# A minibinder against a Thiomonas zinc finger protein

A phenylalanine on one of the target's helices met two binder side chains at once, a glutamate and a tyrosine, in a site where nonpolar surface lay beside charged groups. The target was a zinc finger CHC2-type domain-containing protein from Thiomonas, and the binder was a helical miniprotein of 63 residues. All structures and binding changes described here were predicted by computation, and none was observed in an experiment.

Target sequence: MMPTRSRVPPAKSRAALLSQKPLGRFDRSLLPDPAEFYSRELGTLKGCGAWRDAVCPFHNDTKPSLRVKLETGAWHCFVCGEGGGDVLAFHRRKTGQSFIDACKSLGCWVEG

Starting binder sequence: QRRPSRRDFERFRRRILALIAKGVEIPEVLYRAETAMFMQFSPRRANRLFRRAAREFERLLRQ

Computed backbone of the complex, before any changes:
Amino acid sequence: MMPTRSRVPPAKSRAALLSQKPLGRFDRSLLPDPAEFYSRELGTLKGCGAWRDAVCPFHNDTKPSLRVKLETGAWHCFVCGEGGGDVLAFHRRKTGQSFIDACKSLGCWVEG
Amino acid sequence: QRRPSRRDFERFRRRILALIAKGVEIPEVLYRAETAMFMQFSPRRANRLFRRAAREFERLLRQ
């Protein structure tokens, strides 16, 4: 059961937010290629065309229920409902990494 | 490809403000906003919407 009262992280001060321009940014063009990424993460990808099928790692699955789109990296399991819009979202779900750490792990973080 | 409406702009603004209120860091806010726009609009139009929203962000942060 989720706590009835959750702590919301404090919003950054106005000055701190304005100074973030030199800190760094996500660059979508640096994301790994989805076909290479999902082949490494999931093994053999089944099917042909824009979508491929694989066994979902997020629930106990005996047959392929995870679909991945090779053009964008979008992914969705029609059994457990897990999904995301790119390989970064998949990586974060699997590893639990923060946004910035996941970007660094995938090589798509550009320092300021 | 659809042209973004005033309703699309307002929905986009509300989503961004909600993320900031939850304490999401600006680089991630921009990433999530960009992702949502590319799912709905052409890349060129999504980029224009994103830049307009970024300017509105800067104004809100300076208040």

That phenylalanine was Phe99, and both of its partners came from the binder's second helix. Glu28 also formed a salt bridge with target Arg92, while Tyr31 lay against target Phe26, Asp86 and Leu88 and hydrogen-bonded to Asp86. On the same helix, Ile26 rested on target Leu17 and Pro27 on target Trp109, and Glu34 and Thr35 made polar contacts with target Arg28. At the binder's C-terminal end, Leu61 touched target Leu17 and Leu18, and the backbones of Leu61 and Gln63 hydrogen-bonded to target Arg14.

Each trial was made from, and compared with, the best design up to that point, called the parent.

## The second helix and the C-terminal edge

Trial 1 combined Pro27Met with Glu28Ile and gave a far poorer predicted binder. The variant could not be placed reliably on the target. It lacked both the proline ring that had rested on target Trp109 and the carboxylate that had paired with target Arg92, so either loss could have been responsible.

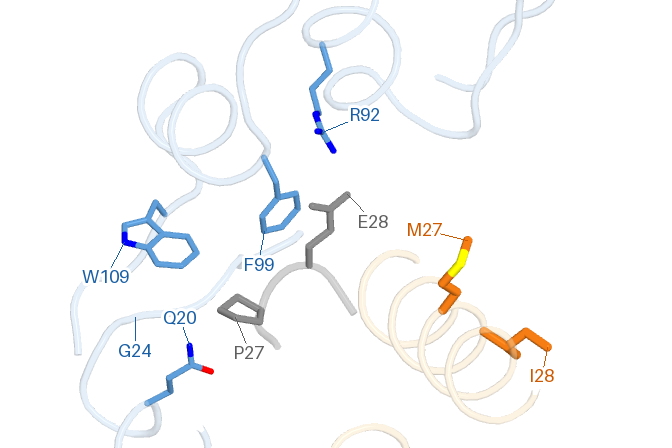
Pro27Met and Glu28Ile are overlaid on the parent's pose, with old side chains in gray, new ones in orange and target residues, including Arg92, Phe99 and Trp109, in blue. Here and below, any dashes link polar atoms that lie close in one sampled model; the text follows the consensus of the predictions, so the two can differ.

In trial 2, Glu28Leu was predicted to impair binding severely, and no dependable bound arrangement emerged. Leucine could in principle cover target Phe99, but it has no charge to offer target Arg92, which suggested that nonpolar contact could not replace the salt bridge.

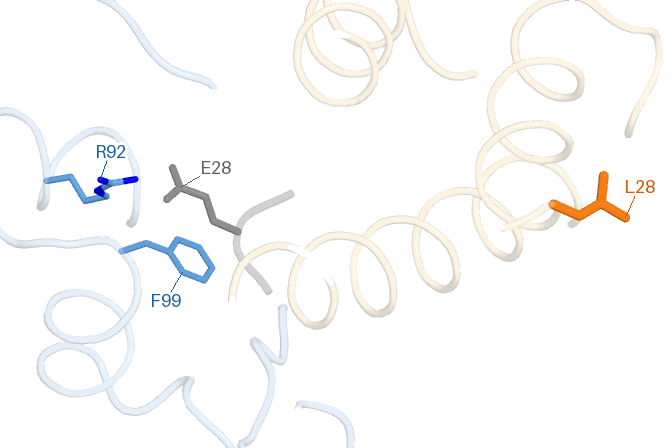
Glu28Leu is overlaid on the parent's pose beside target Arg92 and Phe99.

Arg62Ala, in trial 3, left predicted binding essentially unchanged and was not kept. On the binder's third helix, the arginine had only grazed target Arg14 and Leu18. The binder shifted, and alanine brushed target Arg5 and Arg14 just as lightly, so neither side chain appeared to contribute much.

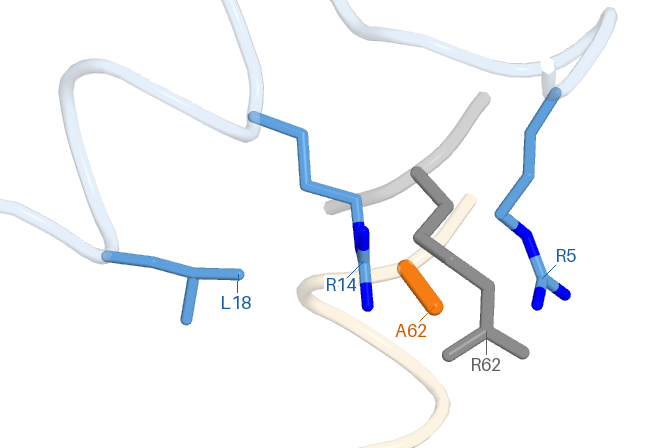
Arg62Ala is shown with target Arg5, Arg14 and Leu18.

The Tyr31Arg variant of trial 4 was expected to be a much weaker binder. Tyrosine had laid its ring among target Phe26, Leu88 and Phe99 while hydrogen-bonding to Asp86, whereas the variant had no well-defined position. Arginine might have paired with the aspartate, but its flexible, charged side chain probably suited the nonpolar neighbors badly.

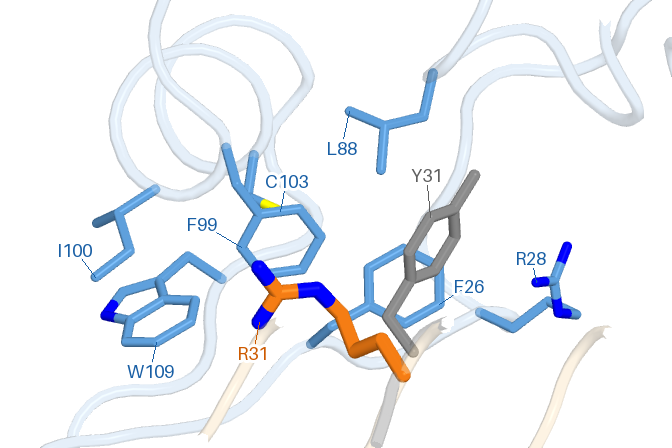
Tyr31Arg is superimposed on the parent's pose near target Phe26, Leu88 and Phe99.

## The flanks of the interface and the first helix

Trial 5 combined Glu25Ile with Phe38Met and gave a better predicted binder, which became the parent. In the loop before the binder's second helix, glutamate had scarcely reached target Ile100, but isoleucine packed against it, matching one aliphatic group with another. Within that helix, methionine settled against target Arg28, which phenylalanine had only skimmed, perhaps because a flexible chain follows an arginine more easily than a rigid ring does. The binder also shifted, and its Glu34 gained packing against Arg28. Neither substitution was tested alone, so the credit could not be divided.

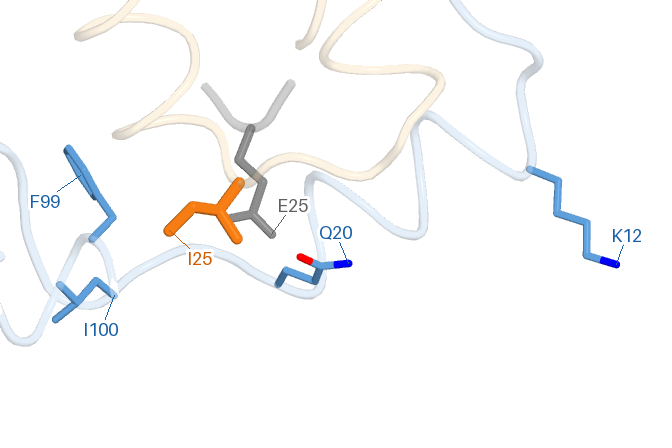
Glu25Ile is shown with target Lys12, Gln20, Phe99 and Ile100.

In trial 6, Ile20Val made no appreciable difference to predicted binding, and the parent was retained. Isoleucine on the binder's first helix had leaned on target Leu17, and valine met both Leu17 and Pro9. The smaller branched side chain seemed to serve about equally well.

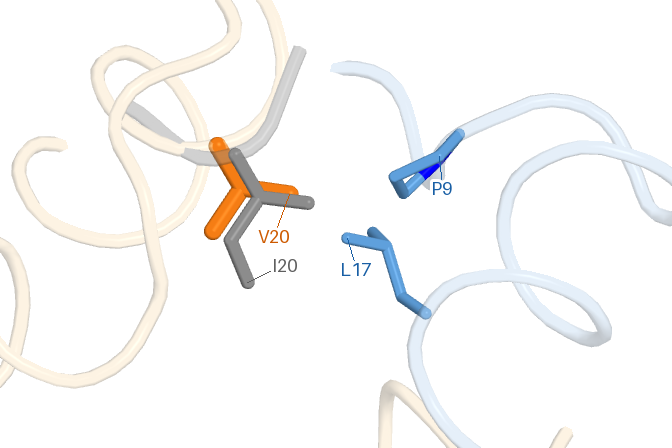
Ile20Val is shown with target Pro9 and Leu17.

Trial 7, Leu61Val, yielded a comparable predicted binder and was not carried forward. In this parent, the third-helix leucine made only glancing contact with target Pro9, Arg14 and Leu18, and valine still brushed the latter two. There was probably little packing to lose.

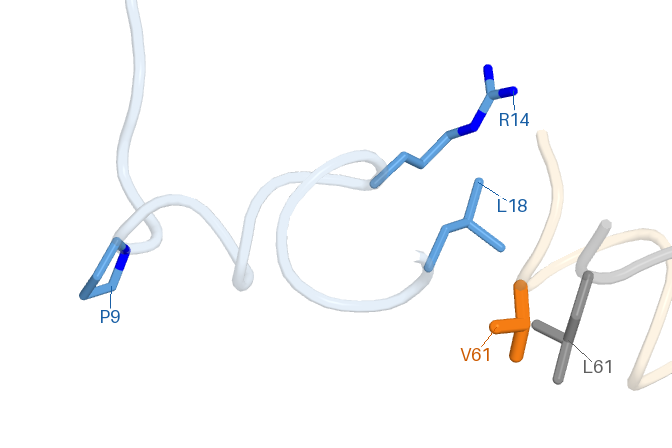
Leu61Val is shown with target Pro9, Arg14 and Leu18.

Ile16Met, in trial 8, was predicted to improve binding and entered the parent. Neither residue at this first-helix position kept a consistent contact with the target, so direct contacts did not explain the gain. The binder's placement changed, possibly through altered packing among its own helices.

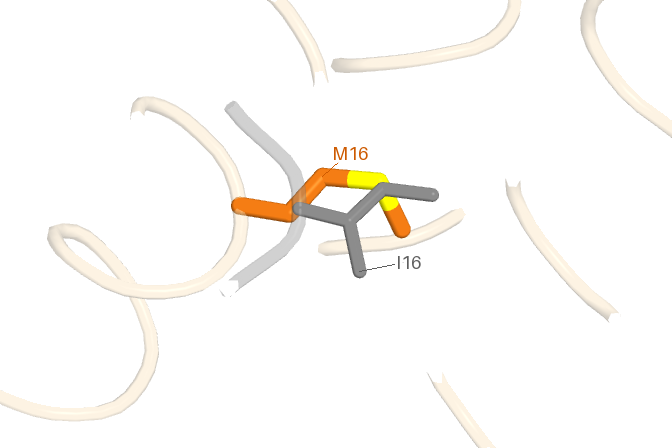
Ile16Met is shown with no target residue near enough to be drawn.

## The surface around target Arg92 and Phe99

Trial 9 introduced Glu28Asp, and the variant was expected to be a far weaker binder. No trustworthy model of its complex was obtained. Aspartate kept the negative charge but was shorter by one methylene, which suggested that pairing with target Arg92 while lying against Phe99 depended on reach as well as charge.

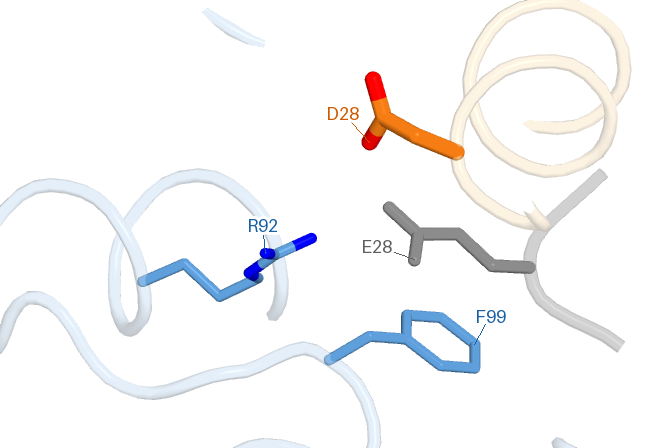
Glu28Asp is overlaid on the parent's pose with target Arg92 and Phe99.

Together, Ile25Tyr and Glu28Phe in trial 10 were predicted to impair binding greatly, leaving the binder's position uncertain. Bulky rings replaced the isoleucine that had met target Ile100 and the glutamate that had bridged to target Arg92. The lost carboxylate could have sufficed, so the tyrosine could not be judged separately.

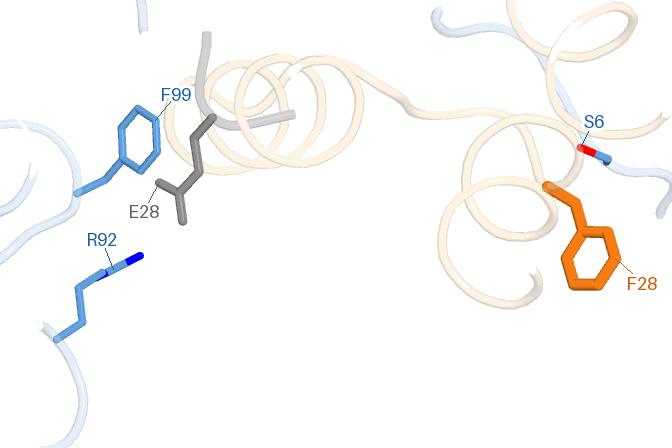
Glu28Phe is superimposed on the parent's pose with target Ser6, Arg92 and Phe99.

In trial 11, Glu28Ile alone made a much poorer predicted binder, with no convincing fit to the target. Like leucine, isoleucine offered hydrocarbon for target Phe99 but no charge for Arg92. The result implied that this substitution could have accounted for trial 1 without any effect from Pro27Met.

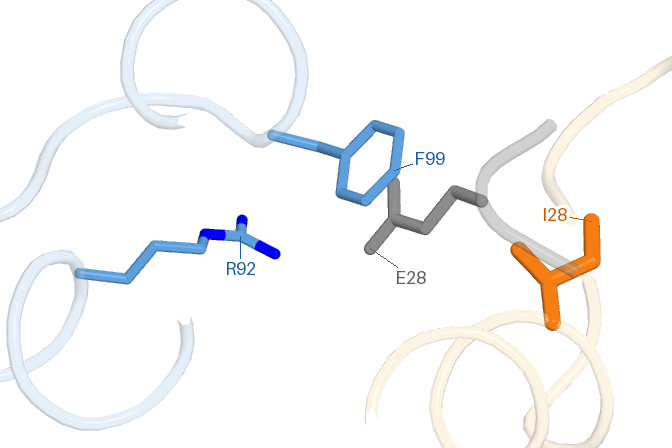
Glu28Ile is overlaid on the parent's pose beside target Arg92 and Phe99.

Glu28Gly, in trial 12, was predicted to impair binding sharply, and the complex could not be modelled with confidence. Glycine removed the side chain that had engaged target Arg92 and Phe99, and it may also have loosened the helix. Crowding alone was therefore an unlikely explanation for the losses at this position.

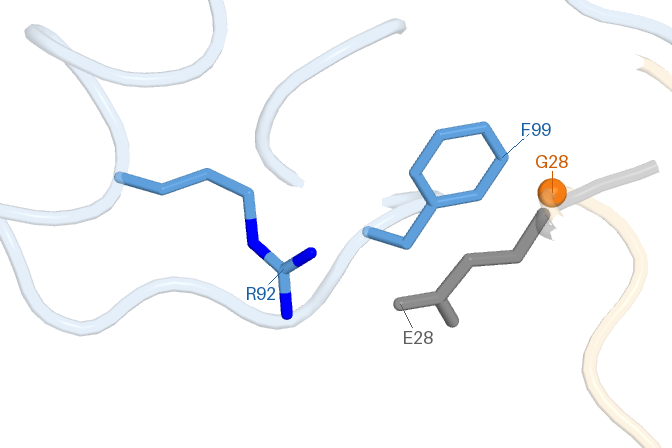
Glu28Gly is superimposed on the parent's pose near target Arg92 and Phe99.

Trial 13 paired Tyr31Trp with Leu61Asp, producing a far poorer predicted binder whose placement was unresolved. Tryptophan was larger than the tyrosine that had fitted among target Phe26, Leu88 and Phe99, and it lacked the hydroxyl suited to Asp86. Aspartate put a charge where leucine, in this parent, had packed against target Arg14 and Leu18. Either change, or both, could have done the damage.

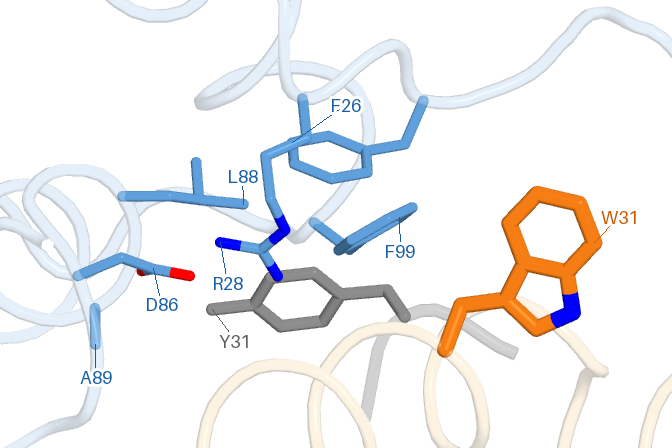
Tyr31Trp is overlaid on the parent's pose among target Phe26, Asp86, Leu88 and Phe99.

## The rim of the interface

With Ile20Val, the variant of trial 14 was expected to be a stronger binder, and it became the parent. Isoleucine had rested on target Leu17, whereas valine held no persistent target contact, so the contacts did not account for the gain. The same substitution had been neutral in trial 6, before the binder carried Met16. Positions 16 and 20 lay about one helical turn apart and may have influenced each other's packing.

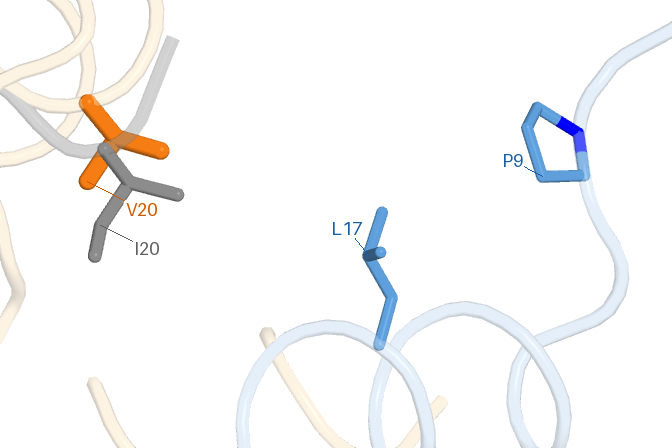
Ile20Val is shown alongside target Pro9 and Leu17.

Ile26Pro and Arg62Tyr, in trial 15, were predicted to impair binding heavily. Neither original residue had a lasting target contact in this parent, yet the variant could not be positioned reliably. Proline may have distorted the start of the second helix, close to binder Glu28, although an effect of the tyrosine could not be excluded.

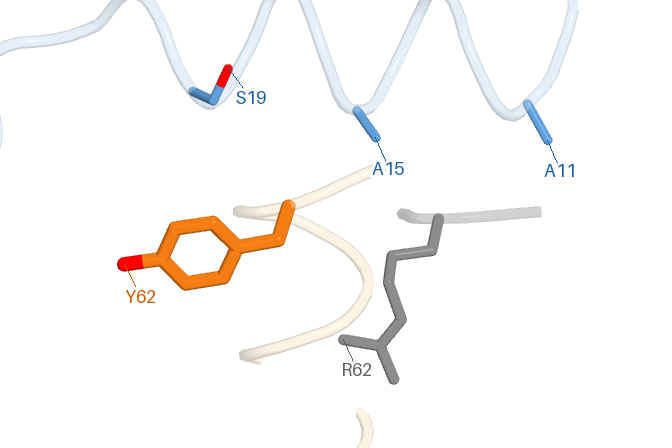
Arg62Tyr is overlaid on the parent's pose with target Ala11, Ala15 and Ser19.

## The polar contacts of the second helix

Trial 16 joined Glu28Gln to Glu34Asn and gave a much poorer predicted binder, with no settled bound arrangement. Neutral amides replaced the carboxylates that had formed salt bridges with target Arg92 and Arg28, respectively. Glutamine nearly preserved glutamate's shape, so the result was consistent with a need for charge, but it did not separate the two positions.

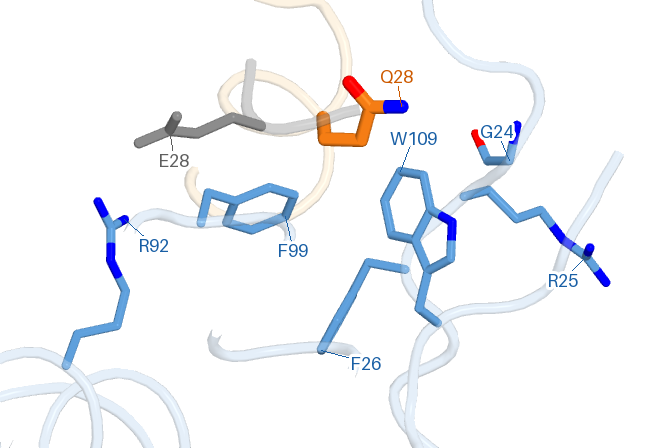
Glu28Gln is superimposed on the parent's pose near target Phe26, Arg92, Phe99 and Trp109.

The Tyr31His variant of trial 17 was expected to be a far weaker binder, and its contacts could not be assigned with confidence. Histidine's smaller, more polar ring probably could not both cover target Phe26, Leu88 and Phe99 and reach Asp86, as tyrosine had.

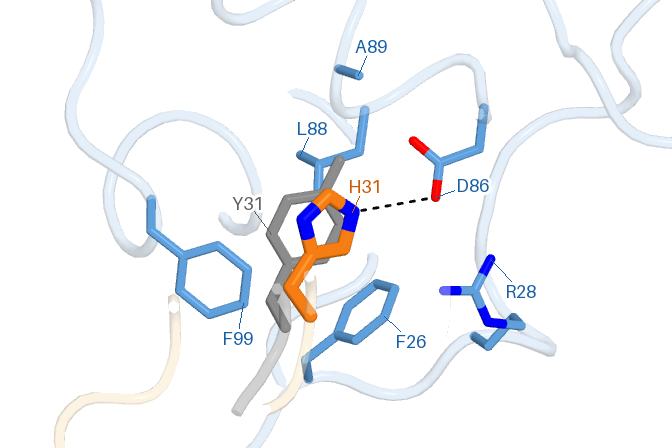
Tyr31His is shown among target Phe26, Asp86, Leu88 and Phe99.

## The interface as a whole

The best design was the variant from trial 14, carrying Ile16Met, Ile20Val, Glu25Ile and Phe38Met. It was a far better predicted binder than the starting design, and its interface was modelled with confidence.

Final binder sequence: QRRPSRRDFERFRRRMLALVAKGVIIPEVLYRAETAMMMQFSPRRANRLFRRAAREFERLLRQ

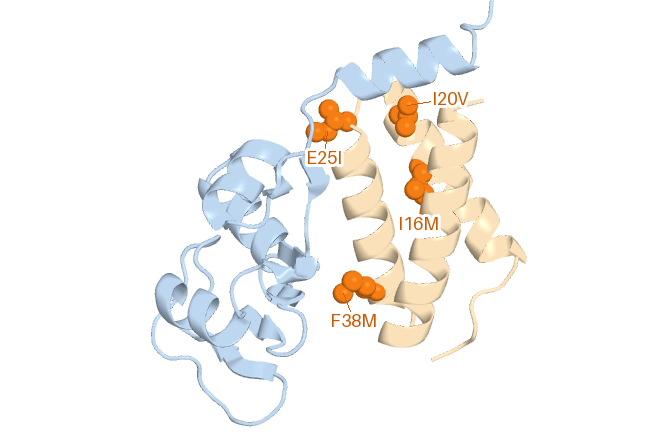
The final complex is shown with the target in pale blue, the binder in pale orange and the side chains that differ from the start as orange spheres.

The predictions favored a binder anchored by two residues of its second helix. Position 28 called for glutamate, apparently for the charge and length to pair with target Arg92 while lying against Phe99. Position 31 called for tyrosine, whose ring met target Phe26, Leu88 and Phe99 and which hydrogen-bonded to Asp86. Around them, the best design kept Pro27 against target Trp109 and Glu34 and Thr35 against target Arg28, although none of these three was tested alone.

On the flanks, the predictions favored nonpolar Ile25 and Met38 as a pair, facing target Ile100 and Arg28. They also favored Met16 and, in its presence, Val20, neither of which held a steady target contact. The C-terminal edge tolerated valine at binder position 61 or alanine at 62. The changes to avoid were shortening Glu28 or making it nonpolar, and exchanging Tyr31 for arginine or histidine. Proline at 26, tryptophan at 31 and neutral amides at 28 and 34 were also suspect, though only on the evidence of paired substitutions.